# Designing a minibinder against aminoglycoside N(6')-acetyltransferase type 1

Aminoglycoside N(6')-acetyltransferase type 1 is a bacterial antibiotic-resistance enzyme. The site here spans helices, strands and loops rich in glutamate and aspartate, with several aromatic side chains among them.

Target sequence: MTRVTLRPLTEADRSTVHKILSAPEVAQWWGDPGEETDGLLAKEEDHVYAIEYEGQTVGVIQGWEETARRYRHAGIDLAVHPGHYGLGLGSEAIRILAQRLFDQGHHRITIDPAAANVRAIHVYEKLGFRRVGLLRDYEQGLDGTWHDGLLMDLLKGELR

Starting 64-residue binder: MLTSEERSALMAELTRRTNAILAAFDQGSGSPDEAREVLEELRRAPTKRMRHLAQRLAAALRRR

Modelled complex:
Amino acid sequence: MTRVTLRPLTEADRSTVHKILSAPEVAQWWGDPGEETDGLLAKEEDHVYAIEYEGQTVGVIQGWEETARRYRHAGIDLAVHPGHYGLGLGSEAIRILAQRLFDQGHHRITIDPAAANVRAIHVYEKLGFRRVGLLRDYEQGLDGTWHDGLLMDLLKGELR
Amino acid sequence: MLTSEERSALMAELTRRTNAILAAFDQGSGSPDEAREVLEELRRAPTKRMRHLAQRLAAALRRR
């Protein structure tokens, strides 16, 4: 039983998404809130959703797909507003989207949090994601410094 | 100076062009030169979504 729903993101969500991504705990990992909001609303693919909890939009989650036959897999990115941390809402959102991606025929899902984001990594490990490897100097922060990422993956049937 | 909505629209167009190139590559056609041009445009819009598209397009180019 889930406490969250995933609703397709629309232009009406722009200011709410910007607010979520502007929280310092989110922006330190996600980068410029304006640019990232623009990117999320530039959708031509399905799998960009508002995370709804108790009538509120509390986060955003997106999926991307590699559909080349011999390399098929998907990936997930998400952010939850820090005011809603500690309730398992990100985990529930990931379970919903991951199951949808597996049902569509993907065998493997990846996620690539900042290596320093210990909270996110712990959440993903509890869901069944396994550490694959360090992505050195993977993403540039707002201050111009480069951050390591941690590649993690989940195979169909491993979701907890 | 572009508005947020205009920036989103440009990113959506890049997404559409990328997906068309990827579909053509899957069918054994498509232009590597056009793919390289689009890849450079994707890299100038460095959001998580555009990064994933860039990674897909770059990988497809390497496989050719």

All structures and binding effects are computed, and none has been tested experimentally. Each round makes replacements in the parent, the best binder so far.

## Round 1: Ser4 to Lys, Gln55 to Asp

Predicted affinity falls sharply. Lys4, like the serine, lies against target Arg14, while Asp55 loses a faint contact with target Tyr138. Positive charge beside arginine and negative charge near an acidic site could both be costly.

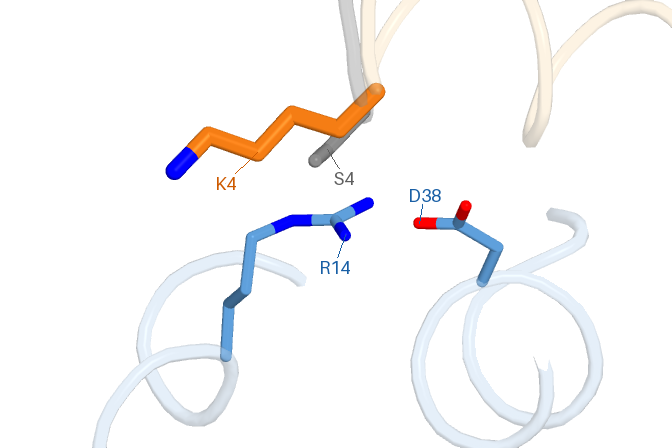
Ser4 to Lys near target Arg14 and Asp38, with the old side chain gray, the new one orange and target residues blue. Only one of the repeated predictions is pictured each time, with dashes for its possible hydrogen bonds; the description keeps to bonds found in a majority of the models.

## Round 2: Glu5 to Met, Leu53 to Asn, Arg63 to Asp

This set is computed to be unfavorable. Met5 still touches target Glu11 without the charge repulsion, and Asn53, like the leucine, only grazes target Glu45. Asp63 gives up arginine's contact with target Tyr71, which may outweigh any relief.

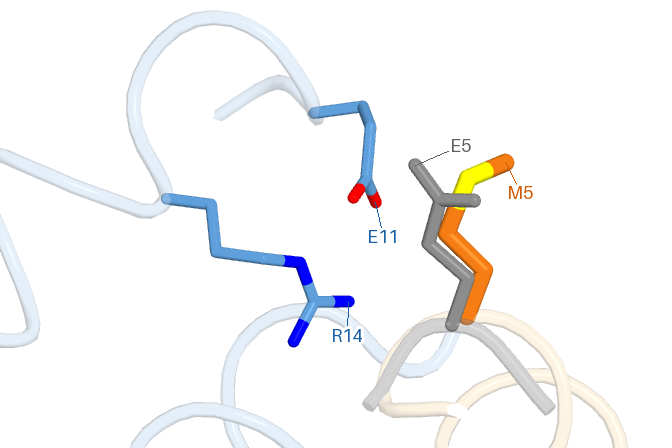
Glu5 to Met beside target Glu11 and Arg14.

## Round 3: Lys48 to Met, Leu53 to Val, Arg56 to Met

The variant is predicted to bind worse. Met48 still rests on target Trp30 and Asp77 but loses the salt bridge to Glu139. Met56 loses its own to target Glu45, and Val53 no longer reaches that residue. Removing positive charges probably suits this acidic surface poorly.

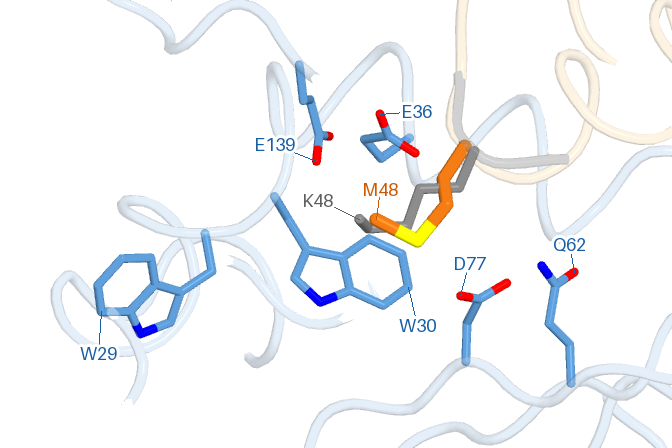
Lys48 to Met among target Trp29, Trp30, Glu36, Asp77 and Glu139.

## Round 4: Asn19 to Lys, Ala59 to Gly

Predicted affinity rises, and this becomes the parent. In the binder's first helix, position 19 trades a hydrogen bond to target Glu45 for one to the Glu44 backbone. Lysine plausibly complements this acidic loop, though Gly59, which like the alanine makes no steady contact, may also contribute.

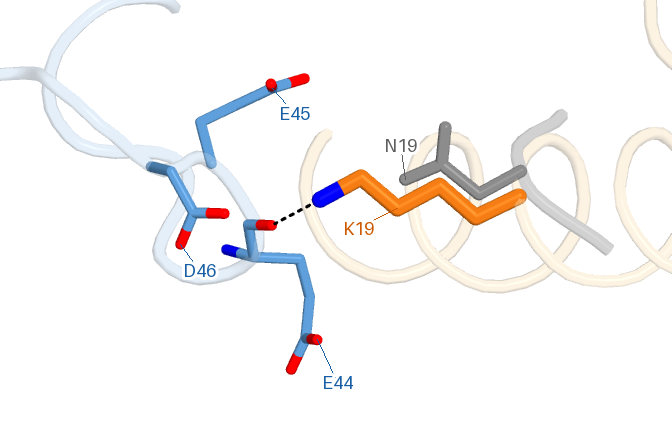
Asn19 to Lys beside target Glu44, Glu45 and Asp46.

## Round 5: Ser4 to His, Arg51 to Leu, His52 to Ile

These replacements are computed to be strongly unfavorable. His4 gains a hydrogen bond to target Asp38, but Leu51 abandons target Asp112 and Tyr138. Ile52 still touches target Trp64 but loses histidine's hydrogen bonds to it and Asp77. The binder's third helix seems to need these polar groups.

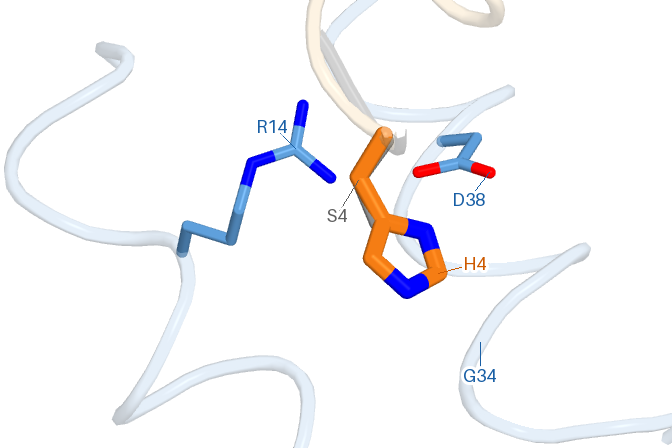
Ser4 to His near target Arg14, Gly34 and Asp38.

## Round 6: Glu5 to Ser, Ala12 to Glu

Predicted affinity drops steeply. Ser5 loses touch with target Glu11. Glu12 keeps alanine's contact with target Ala42 and adds a hydrogen bond to the Lys43 backbone, but its charge may be unwelcome near the loop's acids.

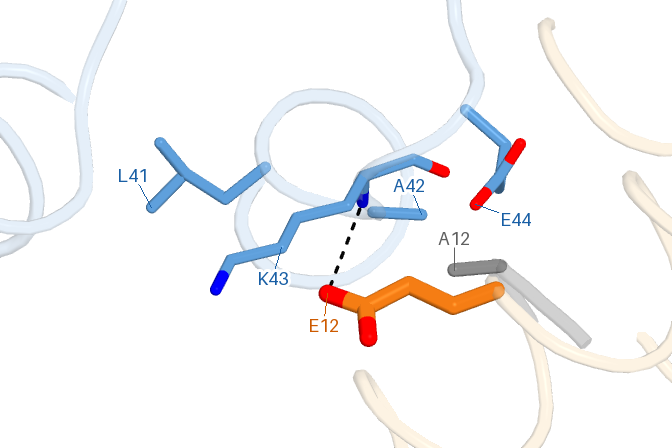
Ala12 to Glu beside target Leu41, Ala42, Lys43 and Glu44.

## Round 7: Thr15 to Leu, Asp26 to Glu, Ala45 to Phe

The design is predicted to bind better, so all three replacements carry forward. Threonine touched target Glu44 and Glu45; Leu15 rests on Glu44 alone, which binder Lys19 now also lies against. Glu26 brushes target Ala68 and Arg69, and Phe45 has no steady partner. Leucine may stabilize the helix, but no replacement is isolated.

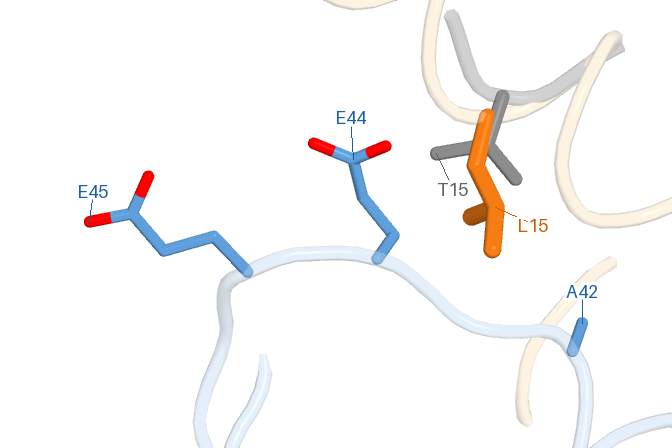
Thr15 to Leu near target Ala42, Glu44 and Glu45.

## Round 8: Ala12 to Ser, Arg64 to Gln

The pair is computed to be unfavorable. Ser12 keeps alanine's contacts with target Ala42 and Lys43 and adds a hydrogen bond to the Lys43 backbone. Position 64 has no steady partner either way, so contacts do not explain the decline.

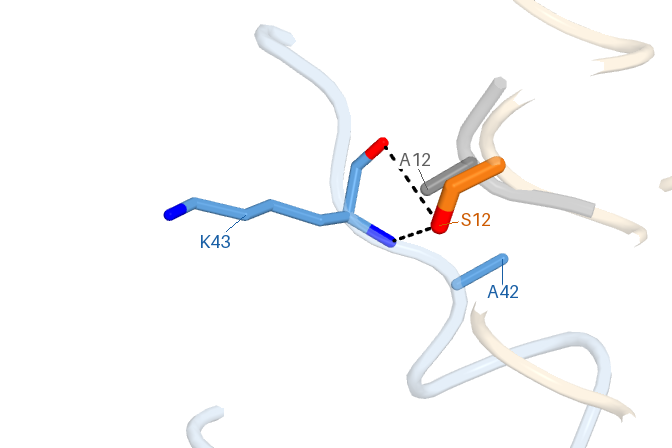
Ala12 to Ser beside target Ala42 and Lys43.

## Round 9: Met1 to Gly, Ala12 to Ser, Ser31 to Asp

Predicted affinity falls. Ser12 makes the same backbone hydrogen bond but loses target Ala42, and the other positions remain out of steady contact. Serine's weaker helix preference could matter, as could Asp31's added negative charge.

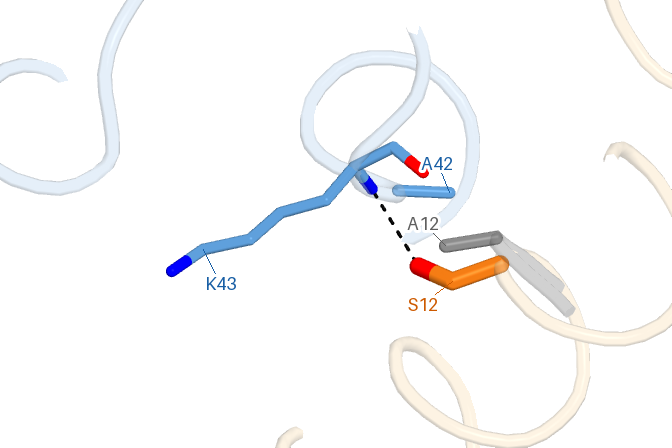
Ala12 to Ser with target Ala42 and Lys43.

## Round 10: Arg7 to Asp, Met11 to Phe

This variant is predicted to bind much worse. Asp7 turns a salt bridge with target Asp38 into a like-charge encounter, the likeliest cause. Phe11 keeps methionine's contacts with target Asp38 and Gly39, though binder Ser8 loses its hydrogen bond to the Asp38 backbone.

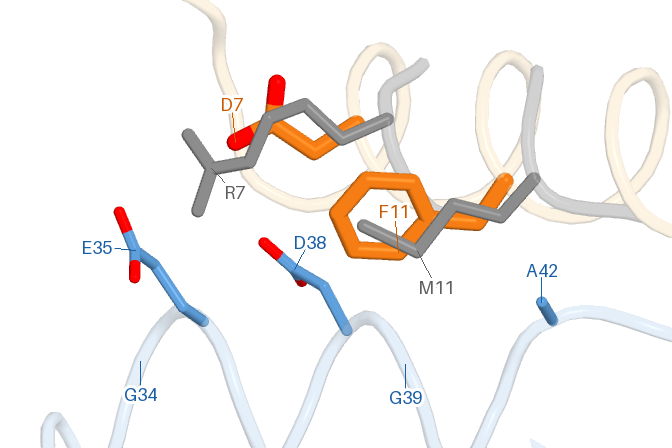
Arg7 to Asp and Met11 to Phe near target Glu35, Asp38 and Gly39.

## Round 11: Ser4 to Glu, Arg7 to Gln, Arg49 to Leu

Predicted affinity falls sharply, and the model cannot place the binder reliably. In the parent, Arg49 hydrogen-bonds to the target backbone at Gly39, Leu40 and Ala42 and pairs with Asp46. Leucine can do neither, and Gln7 cannot form a salt bridge with target Asp38, so both are suspects.

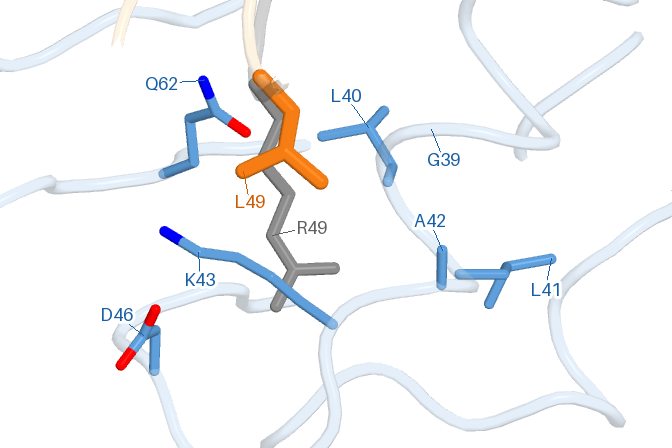
Arg49 to Leu near target Gly39, Leu40, Ala42, Asp46 and Gln62.

## Round 12: Ala12 to Ser, Pro32 to Ile, Arg44 to Lys

The result is predicted to bind worse. Ser12 again hydrogen-bonds to the target's Lys43 backbone and loses Ala42, while binder positions 32 and 44 make no steady contact. Serine's recurrence in declines suggests alanine fits better, although it never changes alone.

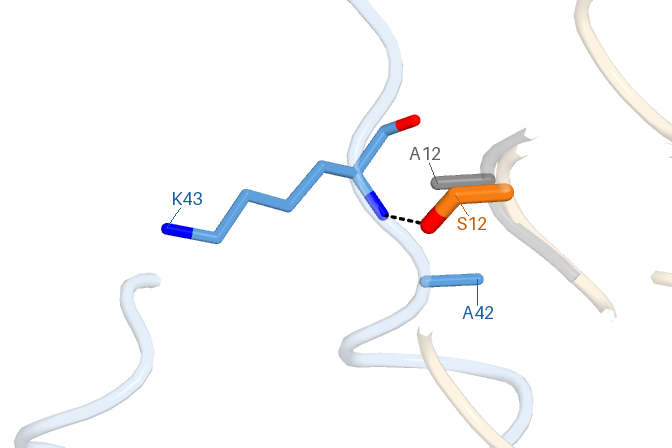
Ala12 to Ser next to target Ala42 and Lys43.

## Round 13: Met11 to Lys, Glu26 to Thr, Arg51 to Lys

Computed binding is far less favorable. Lys11 exchanges contact with target Gly39 for salt bridges to Glu35 and Asp38. Lys51 keeps arginine's target partners, Asp112, Glu139 and Tyr138, and Thr26 loses only faint contacts. These changes do not readily explain the drop, though burying Lys11's charge may cost more than its bridges repay.

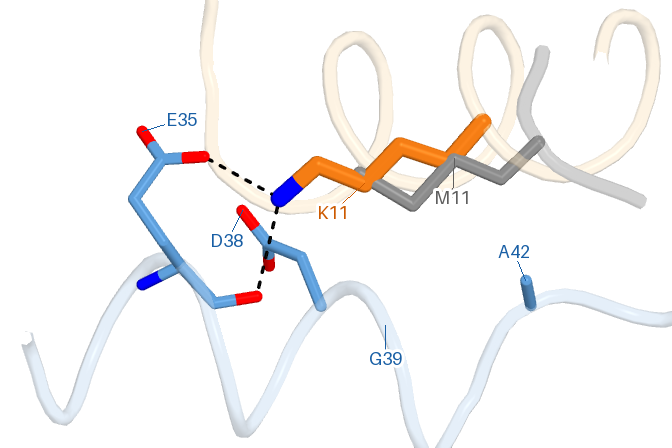
Met11 to Lys among target Glu35, Asp38, Gly39 and Ala42.

## Round 14: Ala12 to Trp, Thr47 to Lys, His52 to Trp

Predicted affinity plunges, leaving no trustworthy binding arrangement. In the parent, Ala12 sits against the target loop, Thr47 against target Glu35 and Glu36, and His52 against target Trp64 and Asp77. Larger side chains may simply not fit.

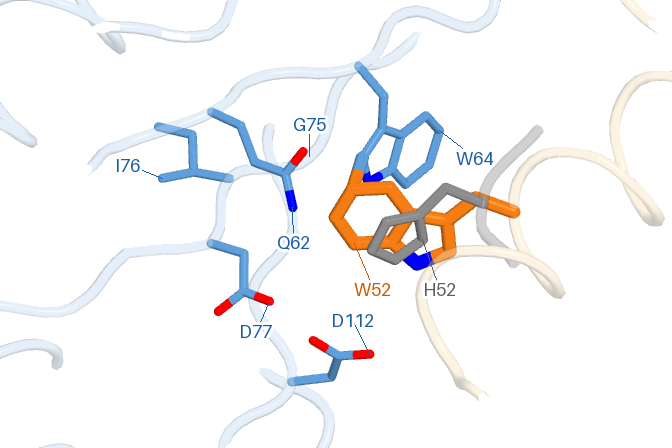
His52 to Trp near target Gln62, Trp64, Asp77 and Asp112.

## Round 15: Met1 to Gly, Ser8 to Thr, Leu15 to Ile

Predicted affinity is essentially unchanged, and the parent stays. Thr8 keeps the hydrogen bond to target Arg14 but swaps the one to Asp38's backbone for contact with Leu41 and Ala42. Ile15 retains target Glu44 and adds Ala42, while Gly1 has no steady partner. These conservative interface changes appear tolerated together.

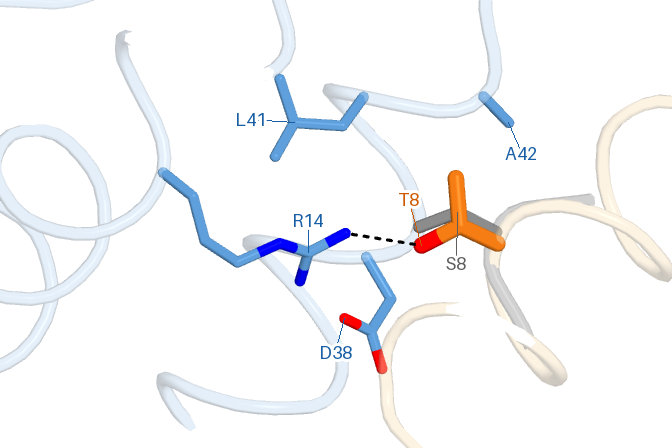
Ser8 to Thr near target Arg14, Asp38, Leu41 and Ala42.

## Round 16: Pro46 to Lys, Lys48 to Arg

The combination is computed to be unfavorable. Arg48 keeps the salt bridge to target Glu139, adds one to Asp77 and hydrogen-bonds to the Trp29 backbone. Lys46, like proline, only skims the target. Contacts offer no clear explanation, though binder Lys19 loses its bridge to target Asp46, and removing proline may loosen the binder's loop.

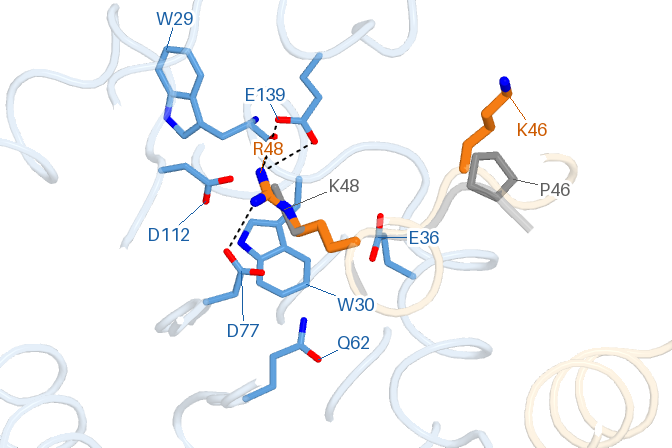
Pro46 to Lys and Lys48 to Arg near target Trp29, Trp30, Glu36, Asp77 and Glu139.

## What this target wants from a binder

The best design comes from round 7 and carries Leu15, Lys19, Glu26, Phe45 and Gly59. It is predicted to bind better than the start, with a confidently modeled interface.

Final sequence: MLTSEERSALMAELLRRTKAILAAFEQGSGSPDEAREVLEELRRFPTKRMRHLAQRLAGALRRR

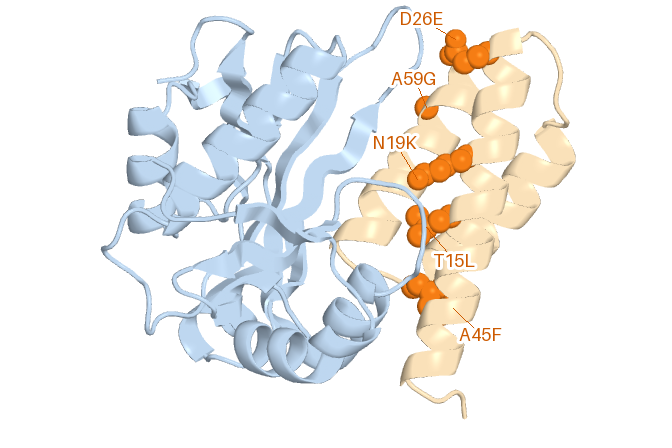
The final complex, with the target pale blue, the binder pale orange and side chains differing from the start as orange spheres.

The predictions favor well-placed positive charges and hydrogen-bonding groups on the binder's third helix: Lys48 at target Trp30 and Glu139, Arg49 at the backbone near Gly39 and at Asp46, Arg51 at Asp112 and Glu139, His52 at Trp64 and Asp77, and Arg56 at Glu65 and Thr67. On the first helix, they favor Arg7 facing target Asp38 and Lys19 facing Glu44 and Asp46. Between these go a small hydroxyl at 8, methionine at 11, alanine at 12, and leucine or isoleucine at 15.

Since every round combines replacements, these preferences are inferences. The predictions argue against swapping the charged and polar anchors for hydrophobic residues, adding acids opposite acids, or enlarging positions 12 and 52. They also show that extra hydrogen bonds or salt bridges do not guarantee better computed binding.